A binder for this site on an Enterococcus YokE-like PH domain-containing protein faces a mixed chemical problem: the exposed edge of a strand needs hydrogen-bond partners, while greasy and charged side chains lie close by. Every structure and outcome described here was computed rather than measured.

Target sequence: MGFILQHEELKNYLKERNLLFGSDKIVYAQLPAENYAWLSITTKSIVILQVDMFGRLVKEGELVLNAEQTAFRFMENTFASYNFIAKENEKNEEFFIFKISKRILGNKQHKRDLEDLKQLYIKK

Starting minibinder, 70 residues: SLRATVRLANGAEFLVTLKASGEIIGVELLKPAEGEEESSESAEERRERDERAARRIARRRFKGYRRRHQ

Computed backbone of the complex, before any changes:
């Protein structure tokens, strides 16, 4: 029993909600206004799973972004983190920033999935 | 504008449209709740409750959001 969710647990939750699509890359992120969430990212969608102060999933609801209709990109924010940015397709305005640490203590898969995402989205 | 689907725990789904400022400019019911325990609420009251929850969830995720920087 750990305080940091593992990818297996996150995938099981997503599967129960019919939000797991097979090639999901799952990373931990800071949202604006001091919120934290696990993001499950595919070419079609980004599912946002908010956590509470104990690191447990908030089960009141999920937010799903349509990746096909929203431009996304990574930008290096600091030496320890990246910003993952959603842009309005038609105006190219940046909004809804996820801040993603390069590594998460206790979850090695986070870094692996983050590296995969960087290769797909960096400078695109 | 950003379009996001909010899925509530009760199965209801709403399409929420937001401006870059985080202002919600549209909310559309996509799928009503399923298997929900019936209280004495009418269908309209249930929809309004669910819509308020969807707006709250969207605002919390986008609270404090604004253009990347000044």
């Amino acid at each position: 029993m750990g305080f940091i969710l593992q990818h297996e647990e996150l995938k099981n939750y997503l599967k129960e909600r019919n939000l797991l699509f097979g090639s999901d890359k799952i990373v931990y992120a800071q949202l604006p206004a001091e919120n934290y969430a696990w993001l499950s990212i595919t070419t079609k969608s980004i599912v946002i799973l908010q956590v509470d102060m104990f690191g447990r999933l908030v089960k009141e609801g999920e937010l799903v972004l349509n990746a096909e209709q929203t431009a996304f990109r990574f930008m290096e924010n600091t030496f320890a983190s990246y910003n993952f940015i959603a842009k309005e397709n038609e105006k190219n305005e940046e909004f809804f920033i996820f801040k993603i640490s390069k590594r998460i203590l206790g979850n090695k898969q986070h870094k692996r999935d983050l590296e995969d995402l960087k290769q797909l989205y960096i400078k695109k | 504008s950003l379009r996001a689907t909010v899925r509530l725990a009760n199965g209801a789904e709403f399409l929420v449209t937001l401006k870059a400022s985080g202002e919600i400019i549209g909310v559309e019911l996509l799928k009503p709740a399923e298997g929900e325990e019936e209280s004495s609420e009418s269908a309209e009251e249930r929809r309004e409750r669910d819509e308020r929850a969807a707006r709250r969830i969207a605002r919390r995720r986008f609270k404090g959001y604004r253009r990347r920087h000044q």

In the starting model, the binder's first strand paired with the backbone of target E60, E62 and V64, while its helices lay against target L63, F95 and F96.

## Design 1: R68N

Binder R68, in the second helix, only grazed target I97. In the computational screen, R68N was predicted to strengthen binding greatly, and it was carried forward. N68 made no lasting contact, but binder S1 gained backbone hydrogen bonding with target N92, binder A20 with target E94, and binder F62 reached target F98. The benefit may have been indirect.

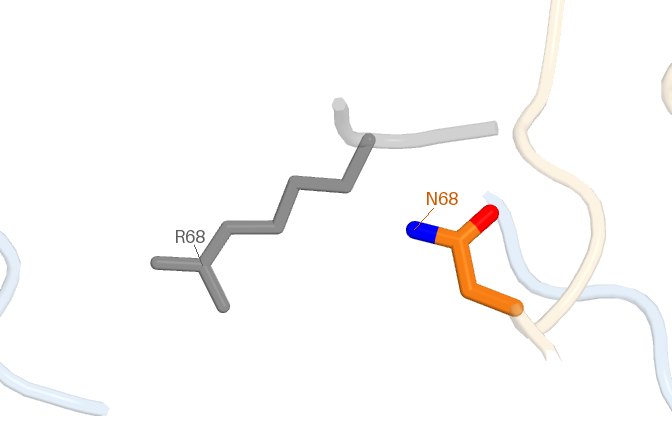
R68N, with the old binder overlaid on the new pose: old side chain gray, new orange, and no target residue (blue in these close-ups) near enough to draw. Each close-up shows one of several predicted models, with close polar atoms joined by dashes; only those that persist from model to model count as bonds in the text.

## Design 2: S1P

The backbone of binder S1 hydrogen-bonded to target N92 and E94. With S1P, predicted binding went down. Proline merely brushed target E88, and binder V6 lost its packing on target L63. The missing terminal hydrogen bonds may have contributed.

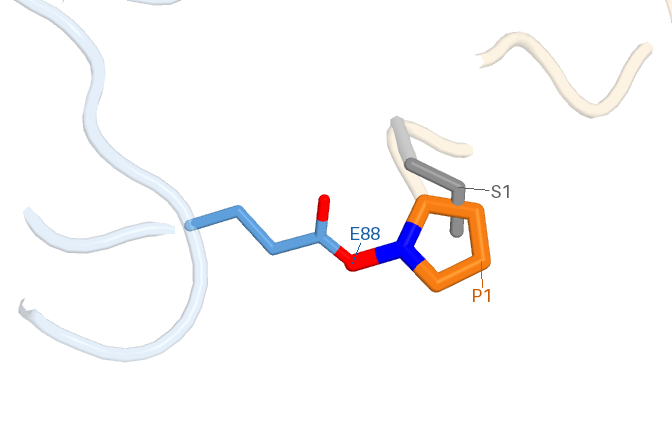
S1P near target E88, with the old binder overlaid on the new pose.

## Design 3: K63F

Binder K63, in the loop between the helices, rested on target P32. Following K63F, the binder was expected to bind much less tightly. The ring settled on target F96, and binder S1 traded target N92 and E94 for E88. This loop position probably suited a flexible, charged side chain better.

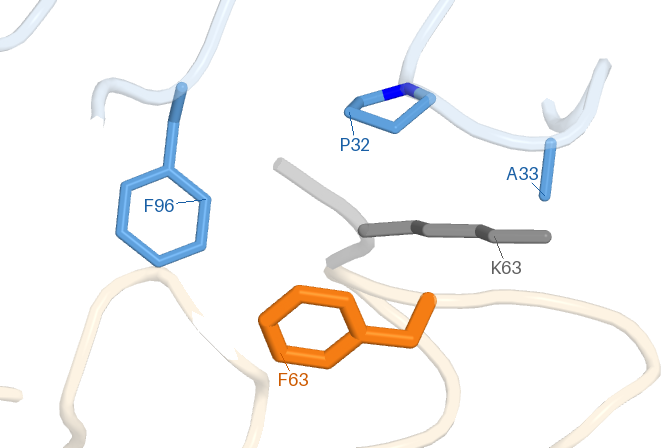
K63F with target P32, A33 and F96.

## Design 4: L2F

Binder L2, on the first strand, packed against target L65 and F96. The screen predicted that L2F would weaken binding sharply. No reliable pose emerged; a rigid ring may have been too bulky for the space leucine filled.

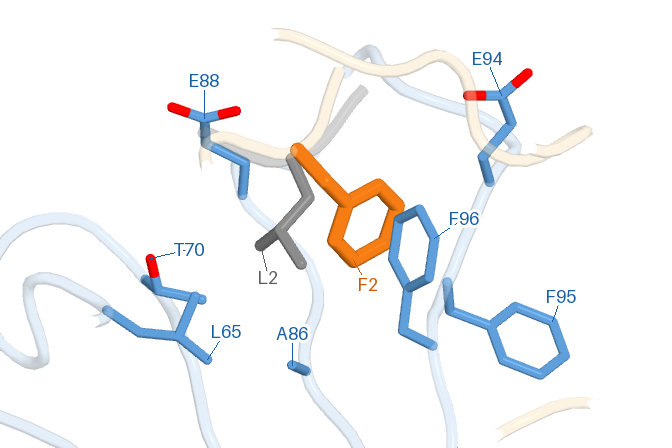
L2F overlaid on the earlier pose, near target L65, F95 and F96.

## Design 5: R67D

Binder R67, in the second helix, lay near the like charge of target K87, packed on target E93 and shared a backbone hydrogen bond with it. Modelled binding fell with R67D. Aspartate found no stable partner, and binder S1 and A20 lost their hydrogen bonds. Losing target E93 apparently outweighed any relief from repulsion.

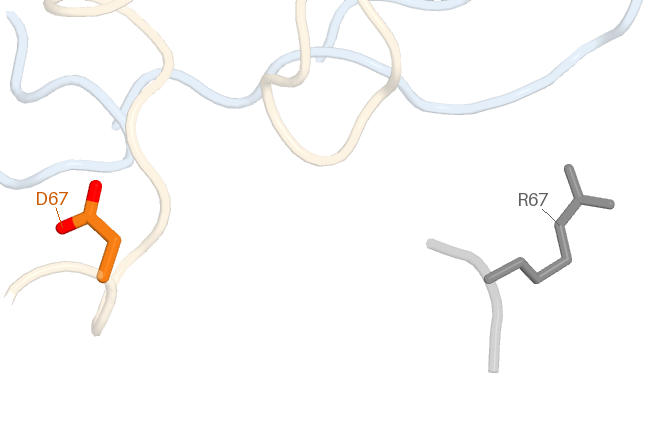
R67D, with the old binder overlaid on the new pose and no target residue near enough to draw.

## Design 6: T5I

Binder T5 paired backbone to backbone with target V64. After T5I, the binder was predicted to hold the target far less tightly. The complex could not be modelled with confidence. Isoleucine can make the same backbone bond, so the contacts did not explain this.

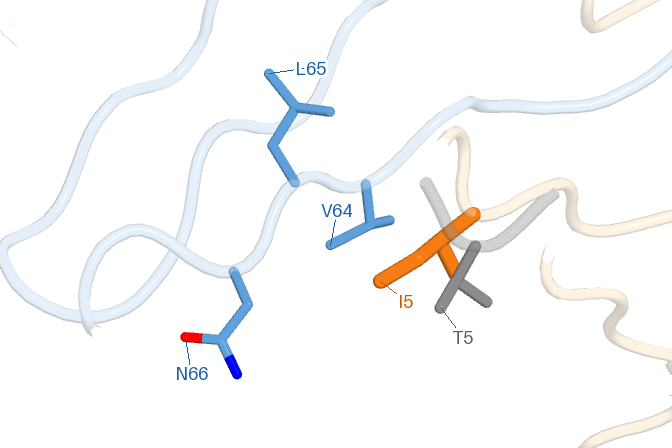
T5I overlaid on the earlier pose, beside target V64, L65 and N66.

## Design 7: L2W

Binder L2 still sat against target L65 and F96. In the screen, L2W was predicted to weaken binding greatly. As with phenylalanine, the pose was uncertain, reinforcing the inference that aromatic rings did not fit here.

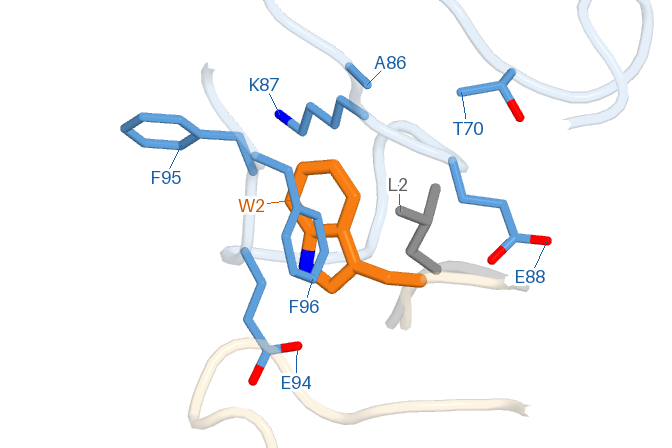
L2W overlaid on the earlier pose, near target E88, F95 and F96.

## Design 8: R56M

Binder R56, in the first helix, formed a salt bridge with target E60. With R56M, predicted binding dropped steeply. No trustworthy pose was found. Methionine is long and flexible but uncharged, which suggested that the charge mattered.

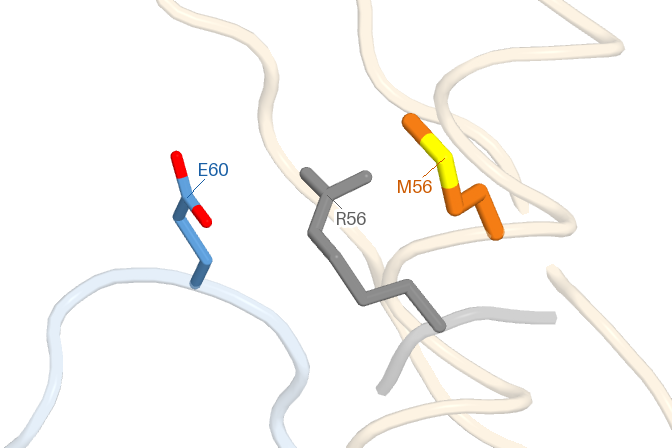
R56M with target E60.

## Design 9: V6D

Binder V6, within the paired strand, packed on target L63. Following V6D, much looser binding was expected. The binder could not be placed reliably. Burying a carboxylate against leucine is costly, and aspartate is a poor strand former; either could have been responsible.

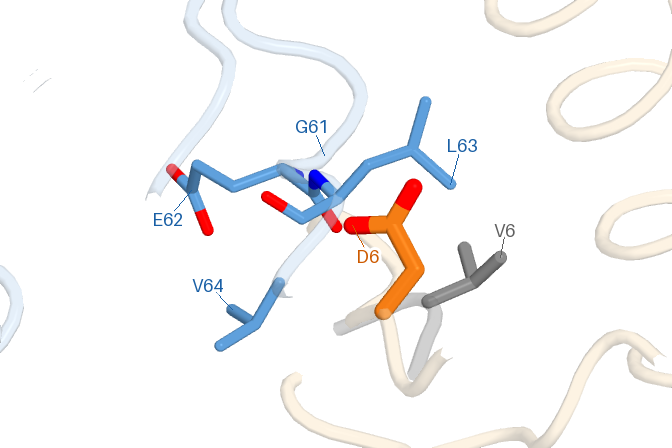
V6D overlaid on the earlier pose, beside target G61, E62, L63 and V64.

## Design 10: R61I

Binder R61, in the first helix, packed on target L31, Q50 and L63 and hydrogen-bonded to Q50. The screen predicted that R61I would strengthen binding, and it joined R68N in the best design so far. Isoleucine packed on target I48, Q50 and L63. Binder A4 reached target L63 and binder K63 reached target A33, although binder S1 lost its hydrogen bonds. This largely greasy patch probably preferred a compact hydrocarbon to a charged group.

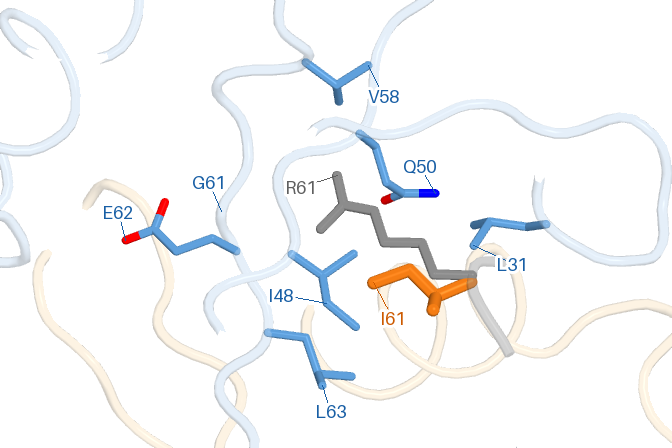
R61I among target L31, I48, Q50 and L63.

## Design 11: K63R

Binder K63 now rested on target A33. With K63R, computed binding stayed about level, and lysine was retained. Arginine kept that contact and added a hydrogen bond to target N35. Unlike phenylalanine, it preserved a flexible, positive side chain, which may explain why it was tolerated.

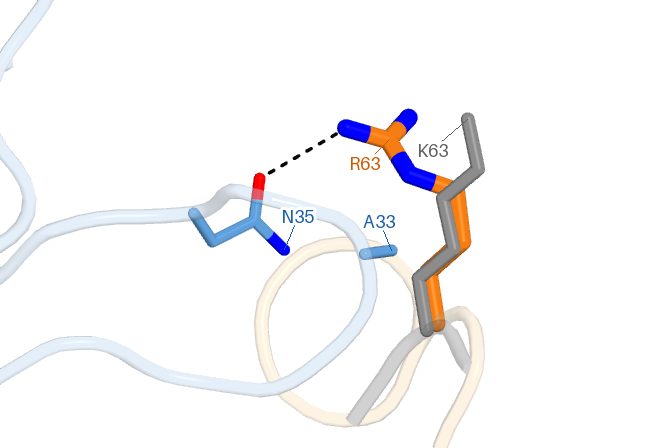
K63R with target A33 and N35.

## Design 12: A20F

Binder A20, in a loop, scarcely reached target F95. Following A20F, the binder was expected to bind about as tightly as the best design so far, so alanine stayed. The ring packed on target A86, E88, E94, F95 and F96. Shielding glutamates from water may have offset the added packing.

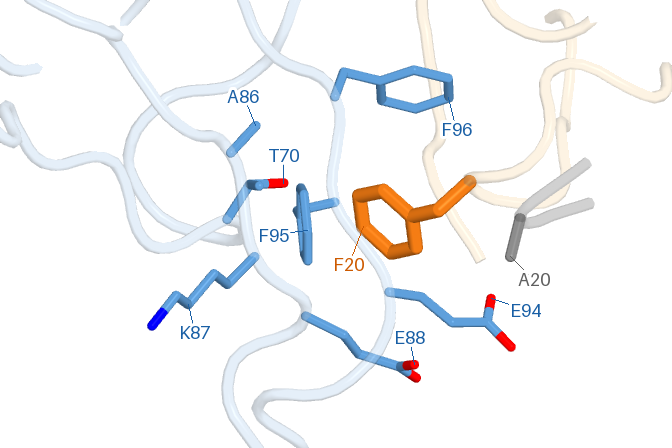
A20F among target A86, E88, E94, F95 and F96.

## Design 13: L29Q

Binder L29, on the third strand, had no lasting contact with the target. L29Q was predicted to leave binding essentially unchanged and was not kept. Glutamine also stayed clear of the target, the likely reason. Binder S1 regained its hydrogen bond to target E94 without evident benefit.

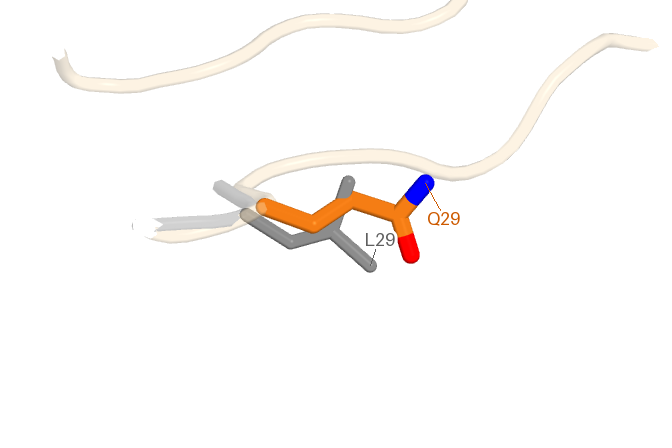
L29Q, with no target residue near enough to draw.

## Design 14: R56P

Binder R56 still formed its salt bridge with target E60. Predicted binding declined with R56P. Proline made no stable contact, and binder A4 and I57 lost packing on target L63 and G61, respectively. Proline can distort a helix, but the loss it shared with methionine was the charge.

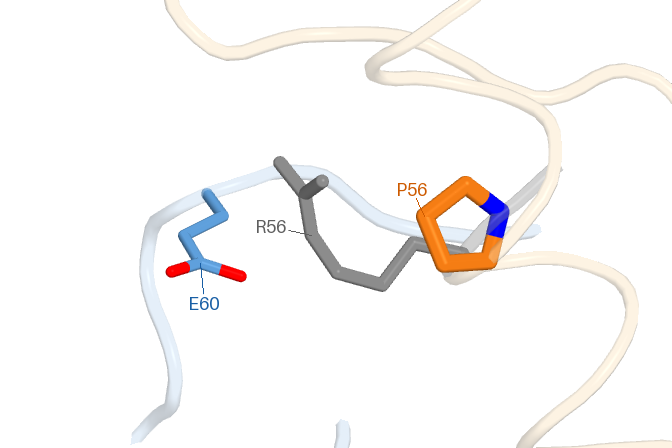
R56P with target E60.

## Design 15: S1P

In the design carrying R61I, binder S1 only grazed target E88. Following S1P, the binder was expected to bind about as tightly as before, and serine remained. Proline's backbone hydrogen-bonded to target N92. The contrast with design 2 may reflect context: serine no longer had hydrogen bonds to lose.

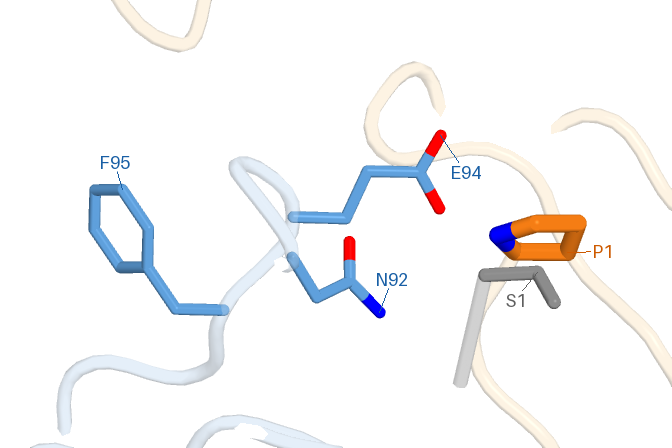
S1P with target N92, E94 and F95.

## Design 16: R3P

Binder R3, early in the first strand, lightly touched target L65, Q69 and E88. The screen predicted little change in binding from R3P, which was not adopted. Proline packed on target E88, and was perhaps tolerated because it lay before the main strand pairing.

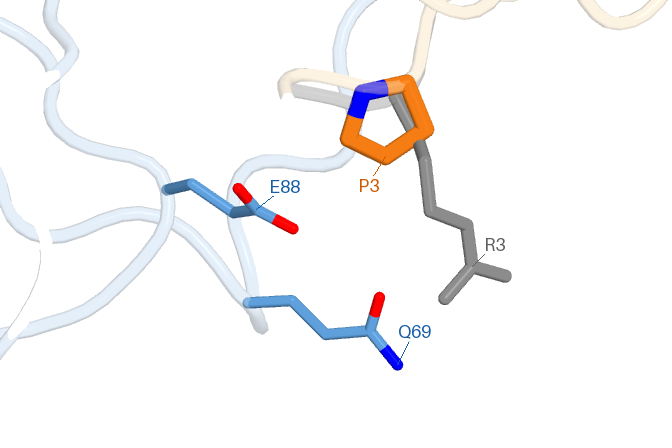
R3P with target Q69 and E88.

## What the predictions favored

The best design overall was design 10, carrying R68N and R61I. It had a confidently modelled interface and was predicted to bind far better than the start.

Final sequence: SLRATVRLANGAEFLVTLKASGEIIGVELLKPAEGEEESSESAEERRERDERAARRIARRIFKGYRRNHQ

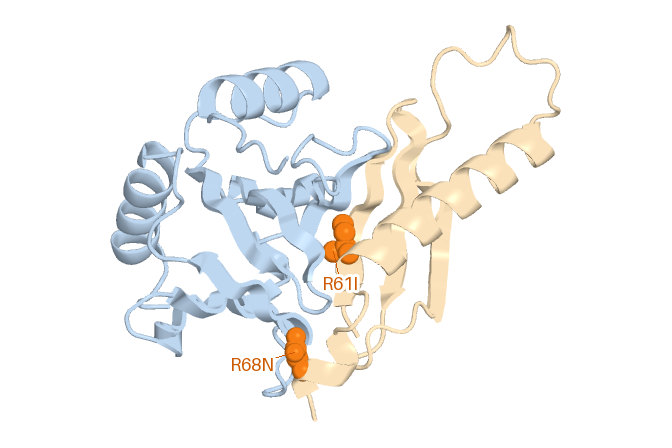
The final complex, with the target pale blue, the binder pale orange and the side chains that differ from the start as orange spheres.

The predictions favored a strand pairing binder T5, R7 and A9 with the backbone of target V64, E62 and E60. Around it, they favored aliphatic side chains of moderate size: binder L2 against target L65 and F96, V6 against target L63, and I61 against target I48, Q50 and L63. Binder F62 and Y65 covered target F96, though neither was varied.

At the polar margins, they favored arginine at binder position 56, which joined binder R60 in pairing with target E60, and lysine or arginine at binder position 63. In the binder's second helix, asparagine was preferred to arginine at 68, and arginine to aspartate at 67.

The binder changes to avoid were aromatic rings at 2 or 63, isoleucine at 5, aspartate at 6 and loss of the charge at 56. Extra contacts from positions 20 and 63 did not by themselves improve predicted binding.